The starting design is a 122-residue nanobody, and its target is a SnoaL-like polyketide cyclase from Pseudomonadota. At the outset, the nanobody has no reliably predicted position on the target. All structures and binding changes described here are computed, and none is measured in the lab.

Target sequence: MDRRHLLAGFSLAGLAAQALSSPAANAQEPSAGRQLIDKFAATLSAHDIEAFAALFADSYVNHQVSAAAPVPTSIPPKKASVGFFAARLKGLPDLRVTVEVELATNDMAAASFLYEGTHTATYLGVPATGRRLRFTSCDIFRIADGKFTEHWGMGDIAGVMAQLKG

Starting nanobody: QVQLVESGGGVVQAGGSLRLSCAASGSGFKIIIMAWYRQAPGNVRRLVAAITARTGKTNYEDSVRGRFTISRDNAENTVSLQMNSLKPEDTAIYYCNVVSVYRSTWRVFESWGQGTQVTVSS

Residues are numbered sequentially along each chain, without an antibody numbering scheme. Every mutation is in the binder, and each candidate is made from the running best and compared with it.

## Positions 106 and 107

What happens when W106L and R107Y are made together in CDR3? Neither original residue has contacts that can be assigned yet.

The pair is predicted to impair binding, so the starting design remains the running best. The candidate's placement is also uncertain, leaving no contacts to explain the result.

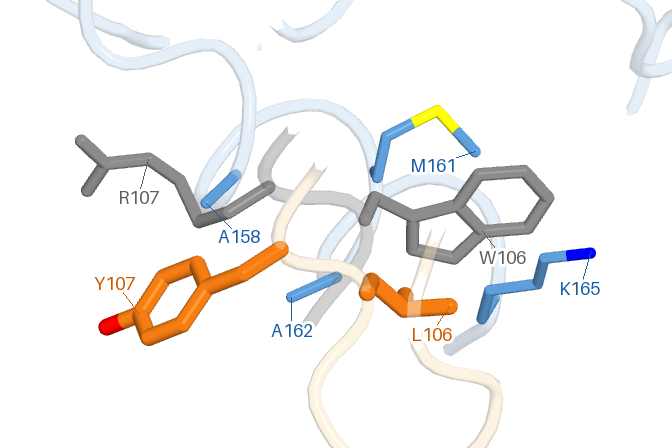
W106L and R107Y near target A158, M161, A162 and K165, with the old binder laid onto the new pose, old side chains in gray, new ones in orange and target residues in blue. Each close-up shows one of several predicted models, with close polar atoms joined by dashes; the description keeps to bonds found in a majority of the models.

## Positions 31 and 108

How does I31P in CDR1 fare alongside V108M in CDR3? Here too, the old residues have no known partners.

This candidate comes out ahead in the prediction and becomes the running best. The binder now has a defined position, with M108 against A41 and A42 on a target helix. P31 makes no consistent contact. Methionine may suit the small hydrophobic patch, or proline may stiffen CDR1 helpfully, but their contributions cannot be separated.

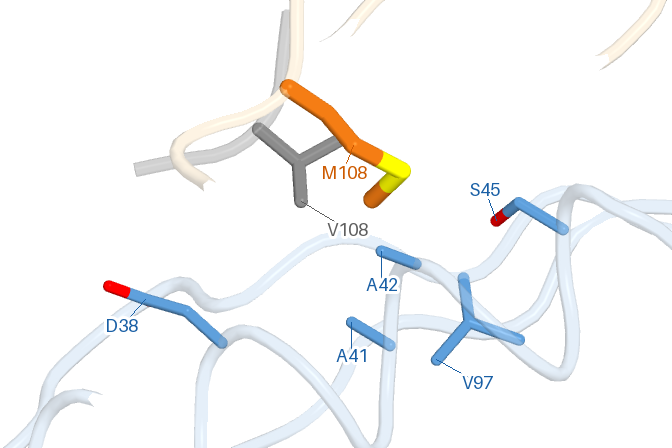
V108M beside target D38, A41, A42, S45 and V97.

## Tyrosine at 107

What does R107Y do on its own? The CDR3 arginine lies against target D38 and forms salt bridges with target D38 and E102.

The mutation is predicted to weaken binding greatly, and the binder can no longer be placed reliably. Tyrosine has no positive charge to offer these carboxylates, which suggests that the charge pairing anchors the loop.

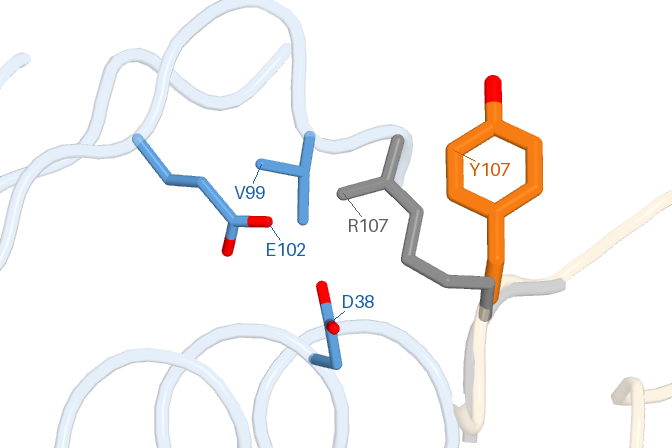
R107Y near target D38, V99 and E102, with the variant laid onto the earlier design's pose.

## Positions 104 and 108

What comes of combining S104Y with M108V, a return to the original valine? In CDR3, S104 has no regular partner, while M108 rests on target A41 and A42.

Together they are predicted to improve binding, and both pass into the running best. Y104 only grazes target P30, and V108 keeps the contact with target A42. Binder I33 gains contact with target A46, while binder W106 leaves target A42 and meets D38. The benefit may come from this reseating, though neither mutation can be credited alone.

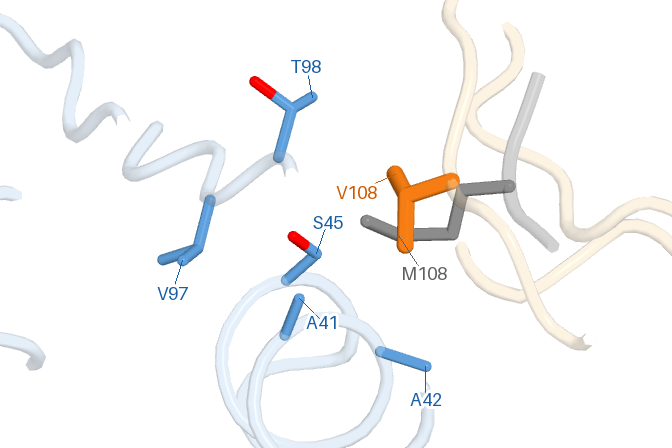
M108V beside target A41, A42, S45, V97 and T98.

## Aspartate at 110

Does side-chain length matter in E110D? This CDR3 glutamate lies along R96, on a target strand, and forms a salt bridge with it.

The shorter residue is predicted to be deleterious. D110 keeps the salt bridge but loses the packing, so reach may matter here. Elsewhere, binder I32 loses target A42, while binder Y37 gains a hydrogen bond to target D94 and binder N59 meets target P93.

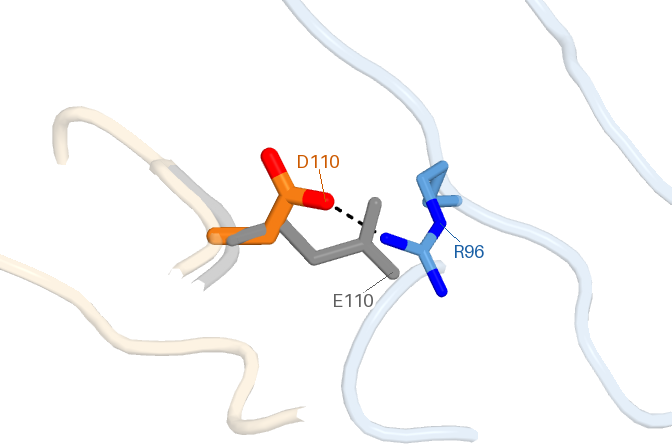
E110D beside target R96.

## Threonine at 107

What is the effect of R107T? In the running best, the arginine contacts target D38 and V99 and pairs its charge with target D38 and E102.

This candidate falls far behind in the prediction, with no dependable placement. Threonine is short and uncharged, so it probably cannot bridge the acidic residues.

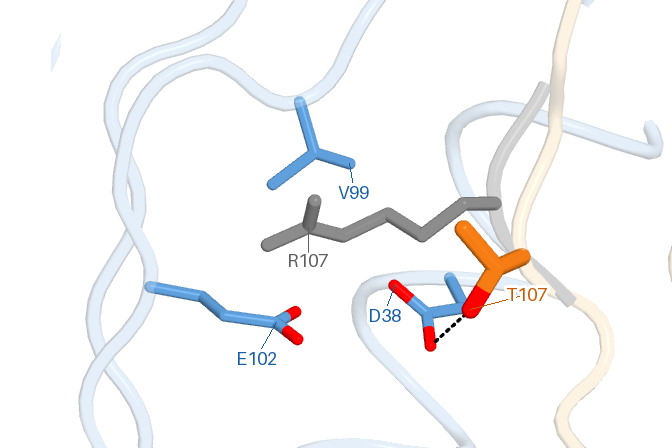
R107T near target D38, V99 and E102.

## Histidine at 54

How does CDR2 respond to R54H? Its arginine forms a salt bridge with D48 in a target loop.

The swap is predicted to weaken binding. H54 touches target D48 and hydrogen-bonds to it, but a mostly neutral histidine is probably a poorer partner for aspartate. Binder I33 also loses target A46. The contacts of binder Y37 and N59 with target D94 and P93 appear again, without making up the difference.

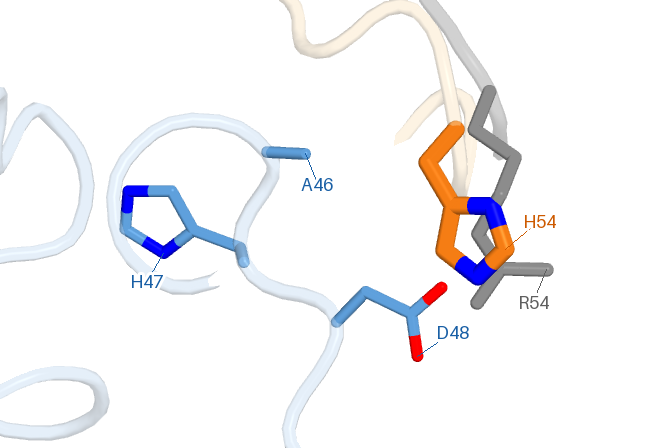
R54H near target A46, H47 and D48, with the old binder laid onto the new pose.

## Methionine at 105

What does T105M change? This CDR3 threonine only brushes target P30 and D38.

Methionine comes out behind in the prediction. It keeps just the faint contact with target P30, so its extra length finds no new partner. Such marginal contacts do little to explain the result.

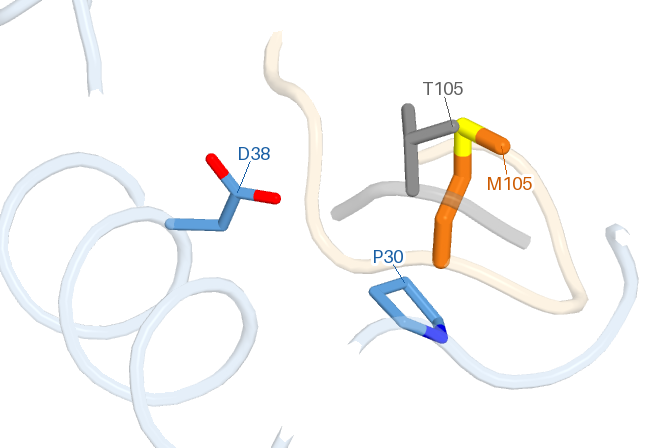
T105M beside target P30 and D38.

## Positions 57 and 106

How do K57I and W106L fare together? K57 in CDR2 has no lasting contact, while W106 in CDR3 lies against D38 and K39 on the target helix.

The combination is predicted to be strongly deleterious, and the binder's position becomes uncertain. Leucine offers less surface than tryptophan's broad ring, making W106L the likelier cause, although K57I cannot be excluded.

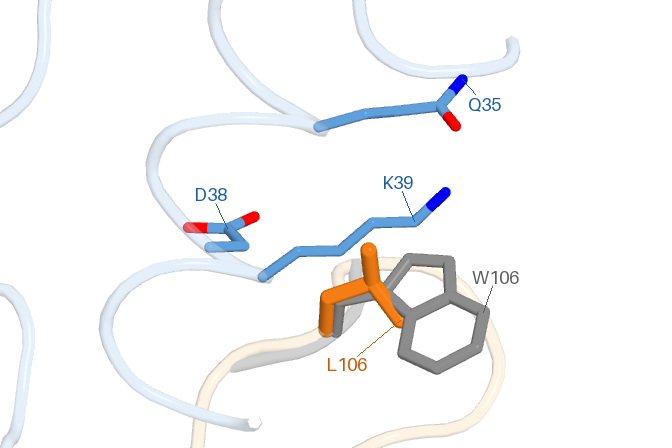
W106L near target Q35, D38 and K39, with the variant laid onto the earlier design's pose.

## Aspartate at 107

What follows from reversing a charge with R107D? The arginine touches target V99 and forms salt bridges with target D38 and E102.

The reversal is predicted to impair binding severely, and no trustworthy pose emerges. Aspartate removes the positive charge and would probably be repelled by the target's carboxylates.

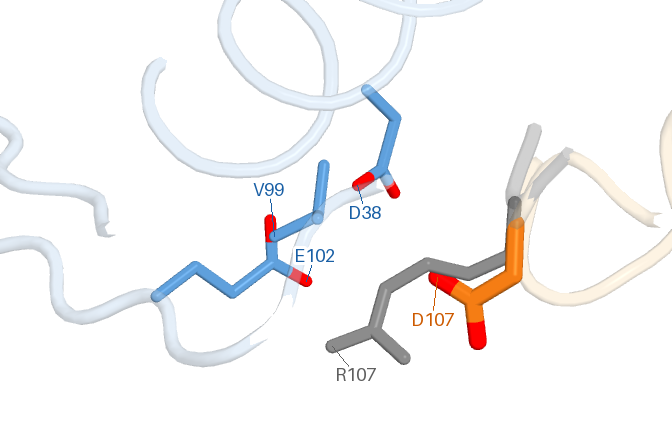
R107D near target D38, V99 and E102, with the variant laid onto the earlier design's pose.

## Positions 107 and 108

What about the hydrophobic pair R107M and V108F? R107 engages target D38, V99 and E102, and V108 sits on target A42.

The pair is predicted to weaken binding sharply, again leaving the placement unresolved. Methionine has much of arginine's length but no charge, which fits the other results at 107. Phenylalanine might also crowd the helix, but losing the arginine could account for the whole effect.

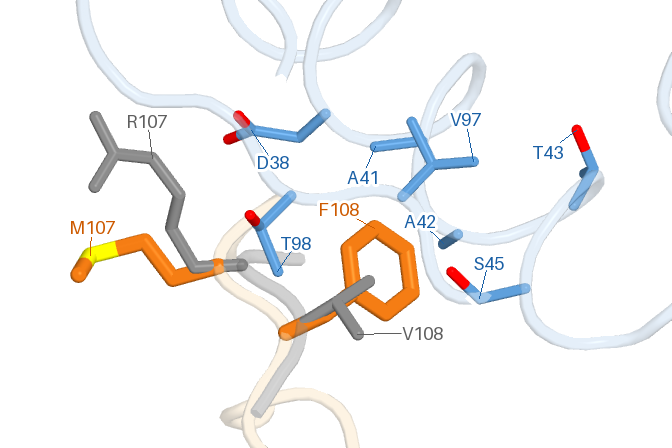
R107M and V108F near target D38, A41, A42, S45 and V97, with the variant laid onto the earlier design's pose.

## Proline at 33

What does I33P do in CDR1? The isoleucine rests against target A46 and H47, where the helix gives way to a loop.

Proline is predicted to impair binding. It touches target S45 instead, and binder I32 loses target A42, while binder Y37 and N59 once more pick up target D94 and P93. The compact ring probably lacks the reach to cover target A46 and H47, and it may distort CDR1.

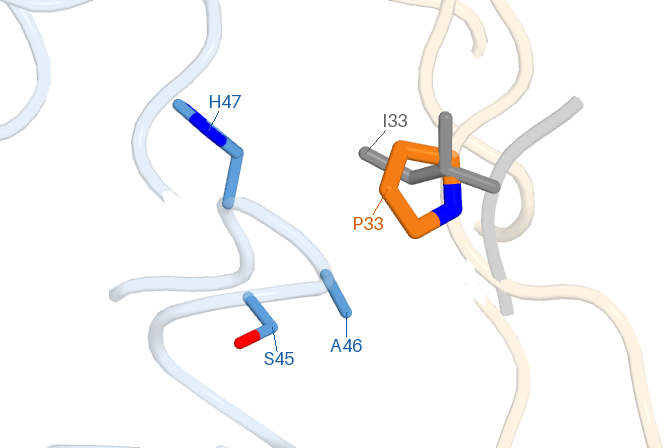
I33P beside target S45, A46 and H47.

## Arginine at 33

And what does I33R do at the same spot? The isoleucine offers only nonpolar contact to target A46 and H47.

Arginine is predicted to strengthen binding greatly and joins the running best. R33 keeps those contacts and adds hydrogen bonds to target H47 and the backbone of target P93. In CDR2, binder T52 now hydrogen-bonds to the backbone of target A46 and H47 and lies against D48.

The likely explanation is that arginine's carbon chain takes over the packing while its tip reaches polar partners unavailable to isoleucine. The new T52 contacts suggest that the neighboring loop also sits more snugly.

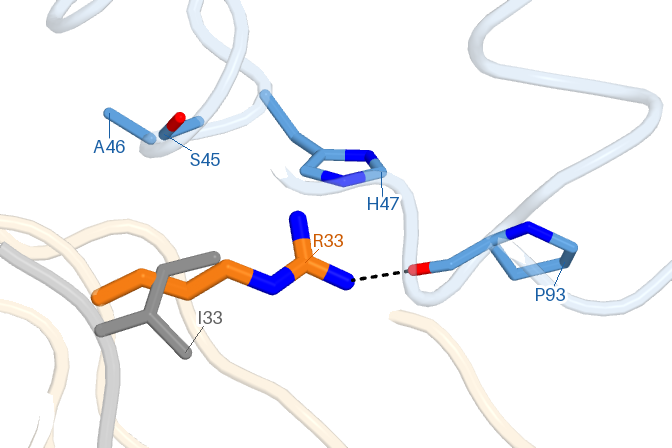
I33R beside target S45, A46, H47 and P93.

## Positions 52 and 105

What results from pairing T52N with T105P? T52 in CDR2 bonds to the backbone of target A46 and H47 and touches D48, while T105 in CDR3 skims target D38.

The prediction puts this candidate far behind. N52 keeps target A46 and D48 but loses the hydrogen bond to H47. P105 lightly touches target P30 and D38. Binder Y104 settles against target E29 and P30, but binder R107 loses its packing against target D38. The missing hydrogen bond, a proline-induced shift in CDR3, or both could be responsible.

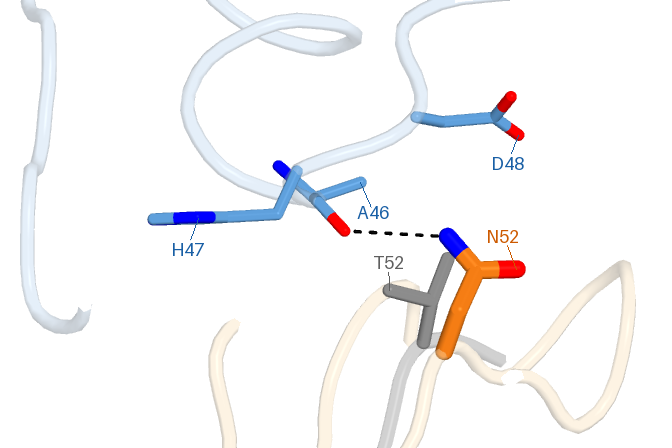
T52N beside target A46, H47 and D48.

## Isoleucine at 108

Does the extra carbon of V108I matter? The CDR3 valine now lies against target A42 and S45.

The mutation is predicted to be neutral, and the running best keeps valine. I108 holds on to target A42 and trades S45 for T98. The site appears to accept either branched hydrophobic residue.

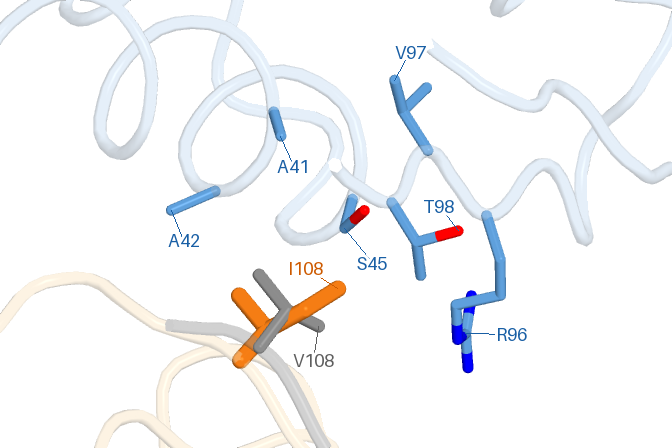
V108I beside target A41, A42, S45, R96, V97 and T98.

## Arginine at 57

What difference does K57R make? This CDR2 lysine has no persistent partner on the target.

Predicted binding is about the same, so lysine stays. R57 finds no regular partner either, as might be expected for a conservative swap away from the main contacts.

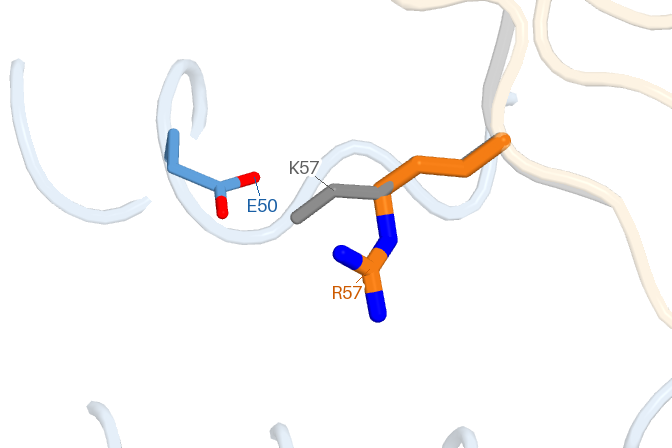
K57R near target E50.

## Positions 104 and 110

How does CDR3 take Y104N together with E110R? Y104 grazes target P30, while E110 lies along target R96 and forms a salt bridge with it.

The pair is predicted to leave binding essentially unchanged and is not carried forward. N104 makes no consistent contact. R110 still lies against target R96, despite bringing positive charge close to target R96 and R132.

Since the shorter aspartate kept the salt bridge and still fell behind, packing may matter more than charge at 110. That inference is tentative, because Y104N could be offsetting a cost.

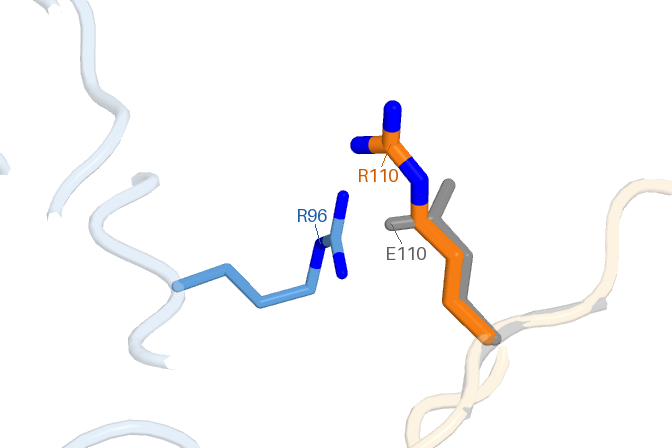
E110R beside target R96.

## The overall best design

The best design is the I33R candidate, which carries I31P, I33R and S104Y, with position 108 back at valine. It comes out far ahead of the start in the prediction, and its interface is modelled with confidence.

Final nanobody: QVQLVESGGGVVQAGGSLRLSCAASGSGFKPIRMAWYRQAPGNVRRLVAAITARTGKTNYEDSVRGRFTISRDNAENTVSLQMNSLKPEDTAIYYCNVVSVYRYTWRVFESWGQGTQVTVSS

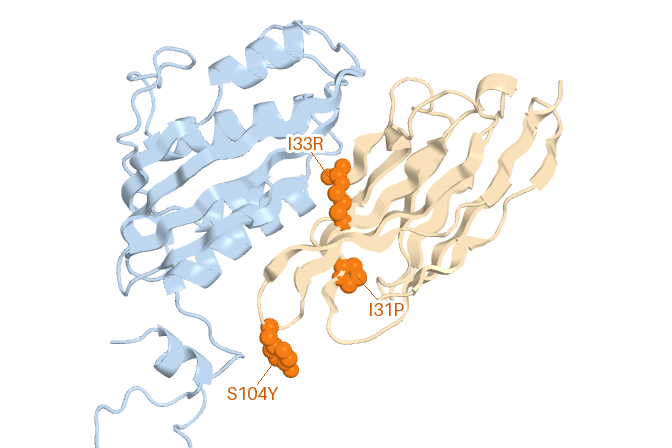
The whole final complex, with the target in pale blue, the binder in pale orange and the side chains that differ from the start as orange spheres.

## What this target wants

The predictions favor a binder that covers the target helix from D38 to A46, with positive charges on either side. Binder R107 pairs with target D38 and E102, and binder R54 with target D48 and E50. Binder R33 gives the clearest gain from a single mutation, combining packing on target A46 and H47 with hydrogen bonds to H47 and the P93 backbone. Beside it, the small hydroxyl-bearing T52 of the binder fits the target loop's backbone.

Along the helix, the favored design uses hydrophobic side chains: W106 against target D38 and K39, I32 against target A42 and A46, and valine or isoleucine at 108 over target A42. A long side chain at 110 appears to suit target R96, which binder V99 also touches. Framework residues Y37 and L47 cover the target's P93–D94 loop, though mutations never test them.

Above all, the predictions argue against replacing R107. They also disfavor proline at 33, histidine at 54, methionine at 105 and aspartate at 110, along with the pairs K57I with W106L and T52N with T105P.